Substitutions in an antibody Fv modelled against bacterial peptide chain release factor 1

The surface covered by the binder was a largely helical face of bacterial peptide chain release factor 1, together with the loop at the start of the target sequence, which may represent only one domain of the protein. Acidic and basic side chains shared this face with a pair of phenylalanines.

Target sequence: MIQNNQELKATLDRIERFEKQVEKLRQVETNPRNYKLSAGGFLAEIDRMNLEVREYLSIHPNELVEQDAEVNA

Starting antibody Fv: VH: QVQLVQSGAEVKKPGASVKVSCKAFGYTFTDYYIHWVRQAPGQGLEWVGWIYGGNGRTNYAQKFQGRVTMTRDTSISTAYMELSRLRSDDTAVYYCARLNESRYAFDIWGQGTMVTVSS VL: DIQMTQSPSSVSASVGDRVTIACRASESISVELNWYQQRPGKAPQLLIYAAVFLESGVPSRFSGSGSGTDFTLTINSLQPEDFATYYCQQLNRSTSTFGGGTKLEIK

Predicted complex (target, then binder):
Amino acid sequence: MIQNNQELKATLDRIERFEKQVEKLRQVETNPRNYKLSAGGFLAEIDRMNLEVREYLSIHPNELVEQDAEVNA
Amino acid sequence: QVQLVQSGAEVKKPGASVKVSCKAFGYTFTDYYIHWVRQAPGQGLEWVGWIYGGNGRTNYAQKFQGRVTMTRDTSISTAYMELSRLRSDDTAVYYCARLNESRYAFDIWGQGTMVTVSS
Amino acid sequence: DIQMTQSPSSVSASVGDRVTIACRASESISVELNWYQQRPGKAPQLLIYAAVFLESGVPSRFSGSGSGTDFTLTINSLQPEDFATYYCQQLNRSTSTFGGGTKLEIK
């Protein structure tokens, strides 16, 4: 679960890295079954990370501040 | 230089508690999770739990629930792990490690703290 | 919790050999599998993250593959400095589990 803007940026970077890996697989993997297994794993994680990004961005920054203050108090 | 520096070796008797420290250098401590991992002599790695540097939220492996407490002091960029009611099979090297969110892996490890529990 | 089963528990090989180490998860972890190297008396060091990505400074003779439950670490041309124990790790937002380790002995 993304908790702050640093984690958001790290997650977006990770999505991009996985997208580039799928692009590489499209170029170098000649076996369709191997491609589906390998690329399928990266695509599934891209979907999961995008969901986490959407969940984080759906929360107003003031709600995040209240949550942090409650835990630190 | 990014690094984690841990407190020195401890010798304890069964029933005692130990508190190990892990001081962060060269990065913003409050932006990262610190994980704790132990390794008994000649054995593998065993995950203990994590603490988030920013808000102090924790999660512990089920095996350690009720015996481990993780805390941090943001003013000195330091995480702590305290293990209570020690027994001989808690003898291990205890590591802290930083979670890198871009790699989603432990990219920086402390040097380890040997905790020996003996009668 | 997710169990990680690593095999073999140890392997002896010669310099120049190709060595393969396996890691199996008790349920699918997609590609979220890391590999660490631990030299005697040292802390573990990250080798590979997300099944296939080499950490900075890791020699290209190391490679990883797999998705789902079955993962492999391969060393294509074993060097004397590769004498170490290798651990796989699953890691999610809540918890982490390590494999039991594979001790690689060079002969």
């Amino acid at each position: 679960m993304i908790q702050n803007n640093q984690e958001l940026k790290a997650t977006l970077d990770r999505i991009e890295r996985f997208e580039k890996q799928v692009e590489k697989l499209r170029q170098v993997e000649t076996n369709p079954r191997n491609y589906k297994l390998s690329a399928g794993g990266f695509l599934a994680e891209i979907d999961r990370m995008n969901l986490e990004v959407r969940e984080y961005l759906s929360i107003h920054p003031n709600e995040l501040v209240e949550q942090d203050a409650e835990v630190n108090a | 230089q990014v690094q984690l520096v841990q407190s020195g070796a401890e010798v304890k008797k069964p029933g005692a508690s130990v508190k190990v420290s892990c001081k962060a250098f060269g990065y913003t401590f409050t932006d990262y999770y610190i994980h704790w991992v132990r390794q008994a002599p000649g054995q593998g790695l065993e995950w203990v739990g994590w603490i988030y540097g920013g808000n102090g939220r924790t999660n512990y492996a089920q095996k350690f629930q009720g015996r481990v407490t993780m805390t941090r002091d943001t003013s000195i960029s330091t995480a702590y792990m305290e293990l209570s009611r020690l027994r001989s099979d808690d003898t291990a090297v205890y590591y802290c490690a930083r979670l890198n969110e871009s790699r989603y892996a432990f990219d920086i490890w402390g040097q380890g703290t040997m905790v020996t529990v003996s009668s | 919790d997710i169990q990680m089963t690593q095999s073999p528990s140890s392997v002896s090989a010669s310099v120049g050999d190709r060595v393969t180490i396996a890691c199996r998860a008790s349920e699918s972890i997609s590609v979220e599998l890391n590999w660490y190297q631990q030299r005697p008396g040292k802390a573990p060091q990250l080798l590979i993250y997300a099944a296939v990505f080499l950490e900075s400074g890791v020699p290209s003779r190391f490679s990883g593959s797999g998705s789902g439950t079955d993962f492999t670490l391969t060393i294509n041309s074993l060097q004397p400095e590769d004498f170490a124990t290798y651990y796989c790790q699953q890691l999610n937002r809540s918890t982490s589990t390590f494999g039991g380790g594979t001790k690689l002995e060079i002969k």

Binding was never measured, and every structure and outcome described here was a computed prediction. Residues were numbered sequentially along each chain, not by an antibody numbering scheme. Each variant was made from, and compared with, the working design, meaning the best design up to that point.

Light R93->I, in CDR-L3, ranked far lower for predicted binding than the starting design. The arginine had formed a salt bridge with target E52 and rested against target M1. With isoleucine, the Fv could not be placed on the target with confidence. A short hydrocarbon side chain cannot pair with a carboxylate, which may account for the loss.

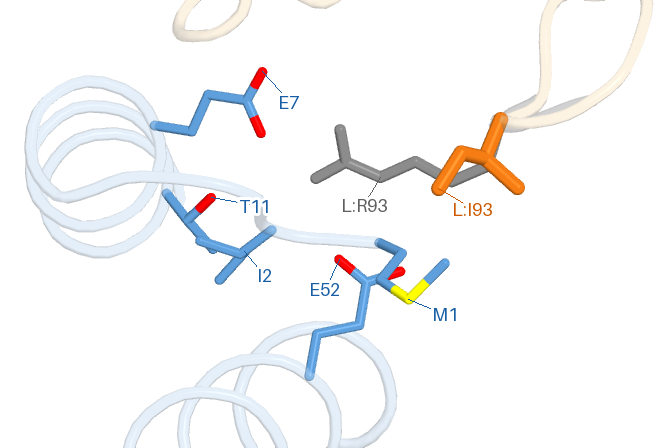
Light R93->I overlaid on the earlier design's pose, with the old side chain in gray, the new one in orange and target M1, I2, E7, T11 and E52 in blue. Throughout, dashed lines are the polar contacts of just the one model drawn; only those that persist from model to model count as bonds in the text.

For this binder, light F53->K in CDR-L2 was predicted to hinder binding severely. The phenylalanine had lain against target R17, F18, Q21 and F42, whereas the variant had no reliable bound arrangement. Lysine presumably gave up the aromatic packing against the two target phenylalanines while bringing a positive charge near target R17.

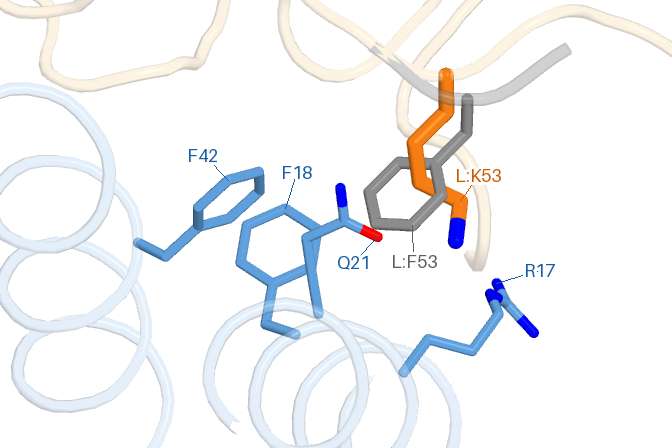
Light F53->K with target R17, F18, Q21 and F42.

Versus the working design, the heavy Y33->K variant was predicted to be the stronger binder. This CDR-H1 tyrosine had only grazed target M1, Q3 and E7. Lysine formed a salt bridge with target E7, and heavy S102 gained a backbone hydrogen bond to target R17. Exchanging a marginal contact for a complementary charge was the likely benefit, and the substitution was carried forward.

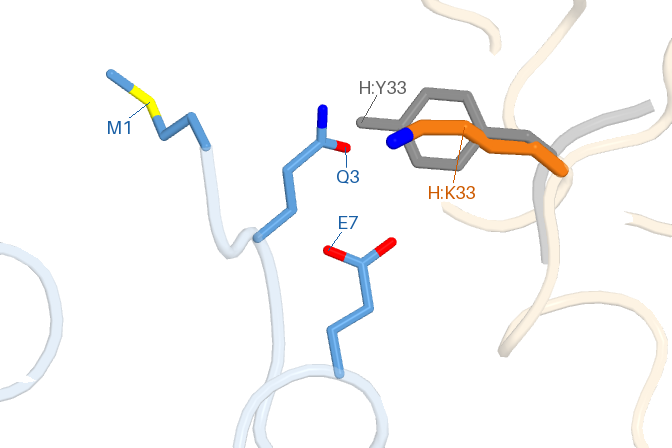
Heavy Y33->K with target M1, Q3 and E7.

In the heavy R103->G variant, modelled recognition of the target was much poorer. This CDR-H3 arginine had made only slight contact with target R14, yet its replacement left no dependable model of the complex. So small a contact did not explain the result. Glycine allows much more backbone freedom and may have loosened the loop.

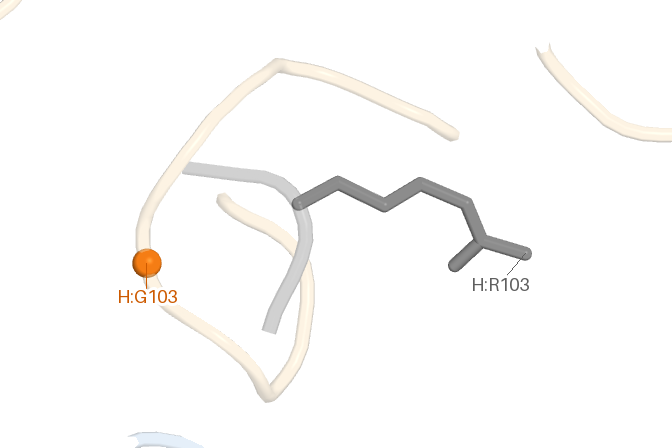
Heavy R103->G overlaid on the earlier design's pose, with no target residue near enough to be drawn.

Heavy E101->L, also in CDR-H3, made essentially no difference to predicted binding. The glutamate had sat against target E7, placing two negative charges together. Leucine removed that pairing and touched target E7 and A10, while light S30 gained a hydrogen bond to the backbone of target G41. The contacts did not reveal why these changes brought no advantage, and leucine was not adopted.

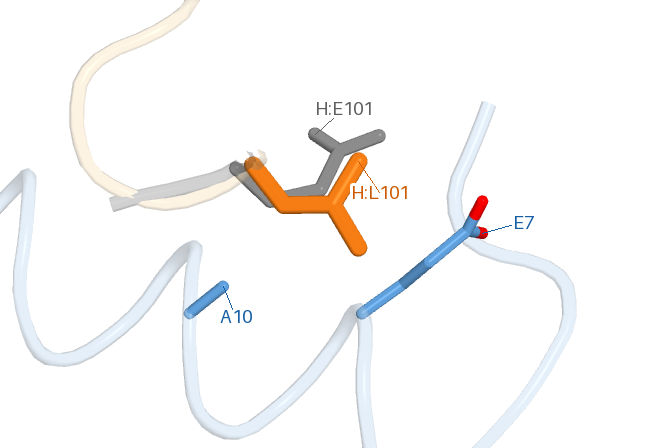
Heavy E101->L with target E7 and A10.

Benchmarked against the working design, the light R93->H variant ranked lower for predicted binding. The arginine had bridged to target E52 despite lying near the like charge of target R48. Histidine merely brushed target M1, and heavy S102 lost its hydrogen bonds to target R17. Being shorter and mostly uncharged, histidine probably shared isoleucine's inability to maintain the salt bridge.

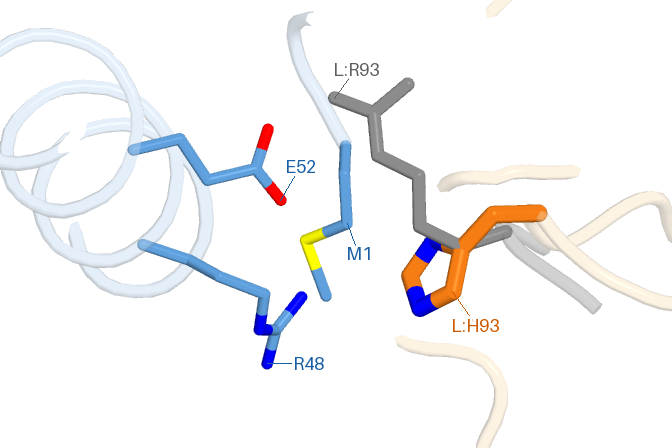
Light R93->H with target M1, R48 and E52.

Heavy Y104->E, in CDR-H3, hindered binding in the model. The tyrosine had been in marginal contact with target R14, and glutamate packed against it more fully. Nearby, heavy S102 gained packing against target D13 but lost its hydrogen bonds to target R17. The new acid formed no salt bridge with target R14, and disturbance of the neighbouring bonds may have outweighed the added contact.

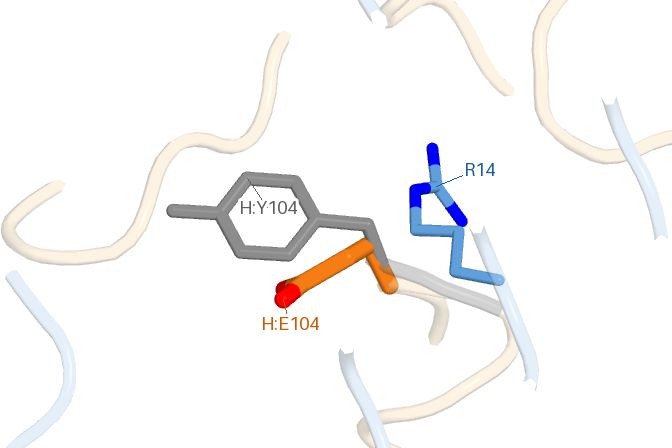
Heavy Y104->E with target R14.

The heavy R103->K variant was expected to bind about as well as the working design. Lysine skimmed target R14 and R17, much as arginine had skimmed target R14, and light S67 lost a hydrogen bond to the backbone of target L37. Set beside the glycine result, this suggested that either long, basic side chain could support the loop. Arginine was retained.

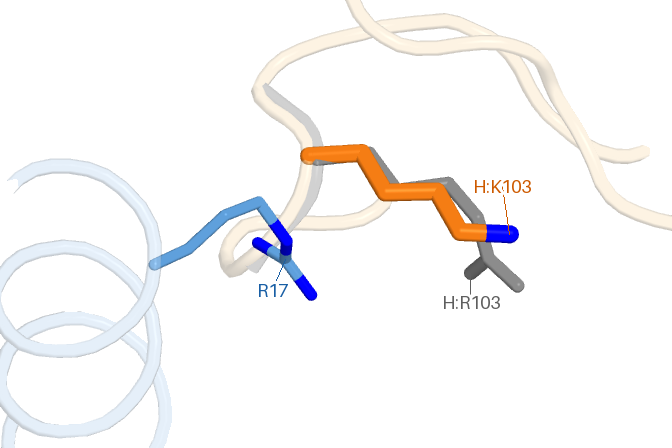
Heavy R103->K with target R17.

With heavy S102->T, in CDR-H3, predicted recognition of the target was poorer. The serine had touched target A10, hydrogen-bonded to target D13 and R17, and made backbone hydrogen bonds to target R14 and R17. Threonine kept only the backbone bond to target R14 and leaned on target D13. Its extra methyl group may have upset the polar network while offering little packing in return.

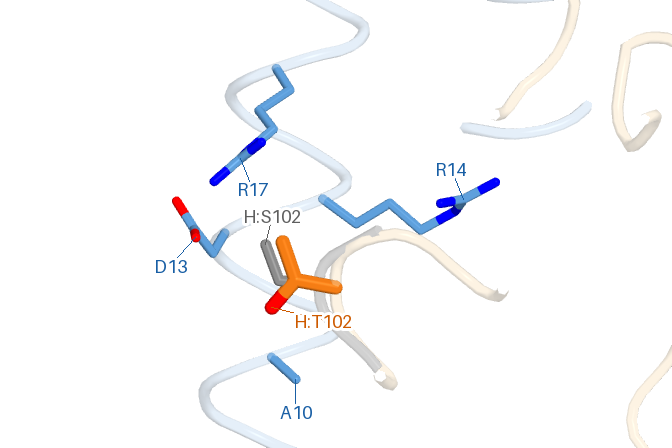
Heavy S102->T with target A10, D13, R14 and R17.

Heavy Y52->V, in CDR-H2, was predicted to impair binding. The tyrosine had lain against target Q3 and hydrogen-bonded to target N4 in the N-terminal loop. Valine made no lasting contact with the target, probably because it lacked both the reach of the ring and its hydroxyl group.

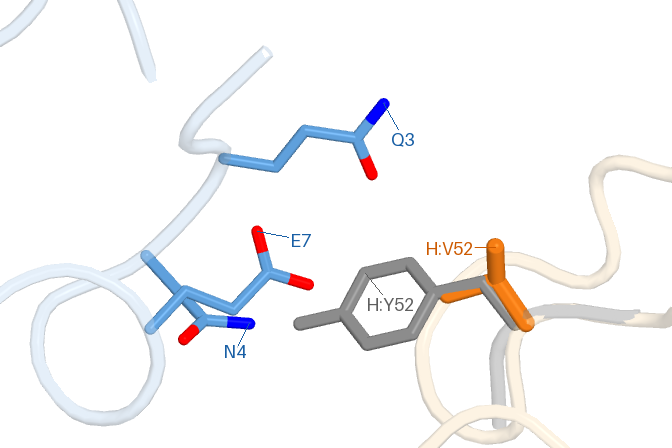
Heavy Y52->V with target Q3, N4 and E7.

The heavy S102->L variant ranked below the working design for computed binding. Leucine packed against target D13, R14 and R17 but, of the serine's hydrogen bonds, kept only the backbone bond to target R14. Light Y49 and V52 also lost their packing against target R17 and Q21, respectively. The added aliphatic surface apparently did not repay these losses.

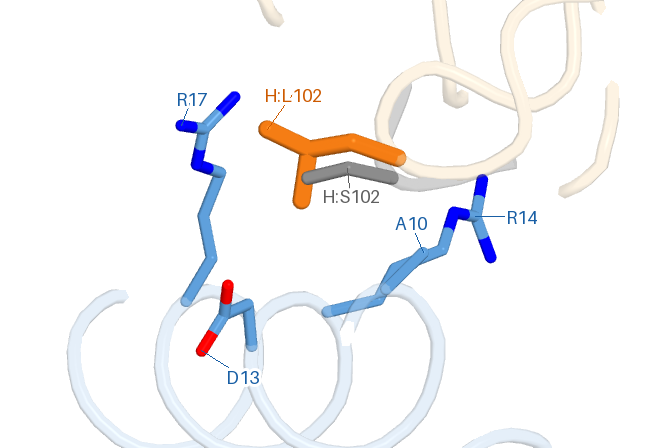
Heavy S102->L with target A10, D13, R14 and R17.

For this binder, heavy S102->Y was predicted to help binding. Like leucine, tyrosine traded most of the serine's hydrogen bonds for packing against target D13, R14 and R17, keeping the backbone bond to target R14. Light Y49 lost its contacts with target R17, as did light V52 with target Q21. In exchange, heavy D31 gained a backbone hydrogen bond to target N4, heavy N55 met target D68, and light S30 met target G41. The local contacts did not distinguish tyrosine from leucine, but a flat ring may have suited the two arginines better, or seated the whole Fv more favorably. The substitution joined heavy K33 in the working design.

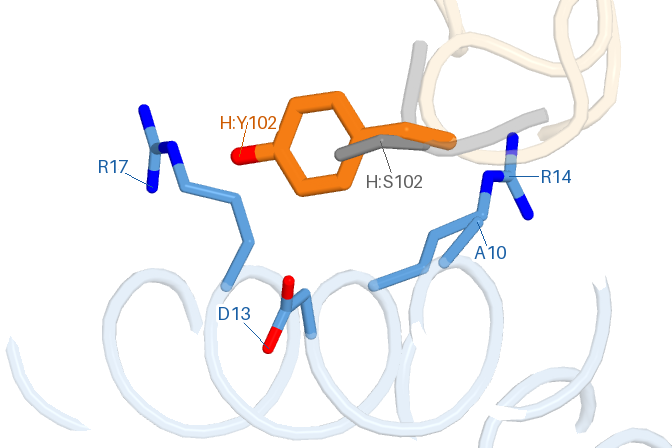
Heavy S102->Y with target A10, D13, R14 and R17.

Versus this working design, the light F53->R variant was predicted to be a much weaker binder. The phenylalanine had still been nestled among target R17, F18, Q21 and F42, and arginine yielded no trustworthy placement of the Fv. As with lysine, a flexible cation seemed a poor match for an aromatic patch bordered by a target arginine.

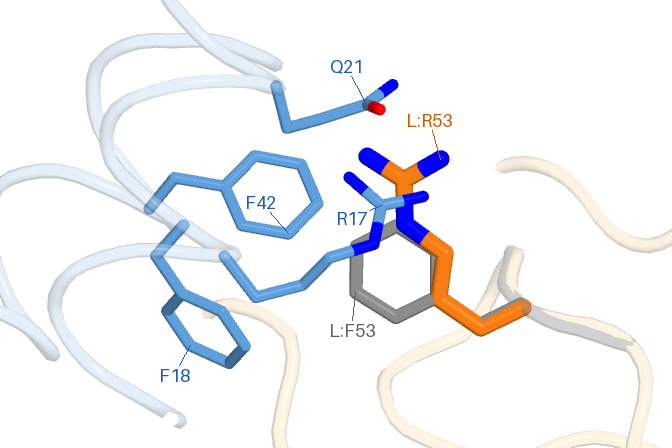
Light F53->R overlaid on the earlier design's pose, with target R17, F18, Q21 and F42.

In the light T95->S variant, modelled recognition of the target was essentially unchanged. Neither residue at this CDR-L3 position engaged the target consistently, so removing a methyl group probably had little bearing on the interface. Threonine was kept.

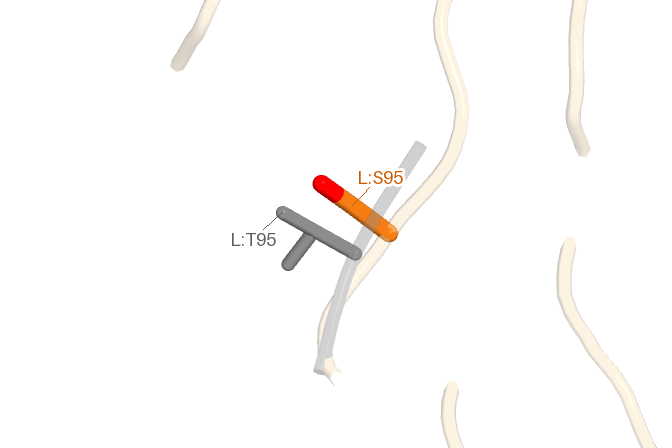
Light T95->S, with no target residue near enough to be drawn.

Heavy E101->S improved predicted binding. Serine preserved the glutamate's packing against target E7 without the clash of like charges. Relief of repulsion was unlikely to be the whole explanation, since leucine had also removed the charge without benefit. A small polar residue may have fitted better beside target E7, although leucine had been tested before heavy Y102 was present. The serine was carried forward.

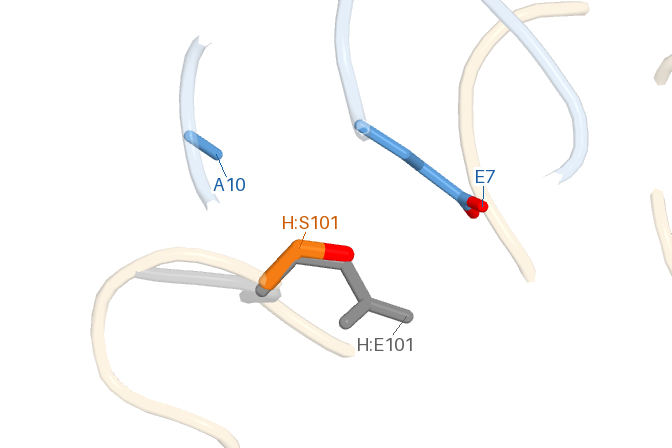
Heavy E101->S with target E7 and A10.

The best design overall combined heavy Y33->K, S102->Y and E101->S with an unchanged light chain. It ranked far above the starting design for predicted binding, and its interface was modelled with confidence.

Final design: VH: QVQLVQSGAEVKKPGASVKVSCKAFGYTFTDYKIHWVRQAPGQGLEWVGWIYGGNGRTNYAQKFQGRVTMTRDTSISTAYMELSRLRSDDTAVYYCARLNSYRYAFDIWGQGTMVTVSS VL: DIQMTQSPSSVSASVGDRVTIACRASESISVELNWYQQRPGKAPQLLIYAAVFLESGVPSRFSGSGSGTDFTLTINSLQPEDFATYYCQQLNRSTSTFGGGTKLEIK

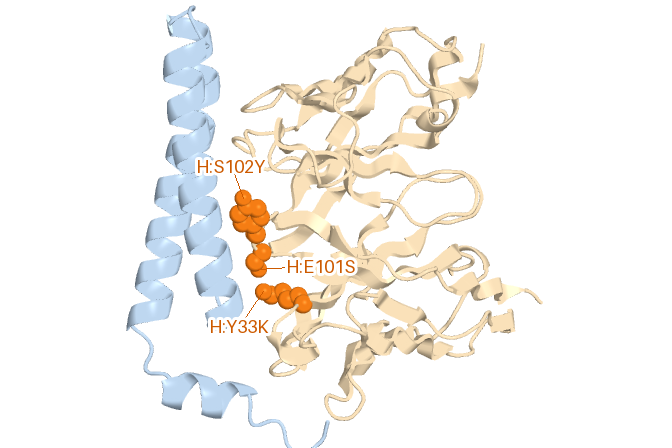
The whole final complex, with the target in pale blue, the binder in pale orange and the side chains that differ from the start as orange spheres.

Taken together, the predictions favored three aromatic contacts: light F53 on the patch formed by target F18 and F42, heavy Y102 against target D13, R14 and R17, and heavy Y52 reaching target Q3 and N4. Around target E7, they favored a positive charge at heavy position 33 and a small, neutral, polar residue at heavy position 101. Heavy position 103 accepted either arginine or lysine. Arginine was preferred at light position 93, although its salt bridge with target E52 was not among the final contacts. Light V31 against target F18 and F42, and light E32 paired with target R14 and R48, also lined the final interface but were never varied.

The largest predicted penalties came from a basic residue at light position 53, isoleucine at light position 93 and glycine at heavy position 103. The predictions also disfavored histidine at light position 93 and, in the heavy chain, valine at position 52, threonine or leucine at position 102, and glutamate at position 104.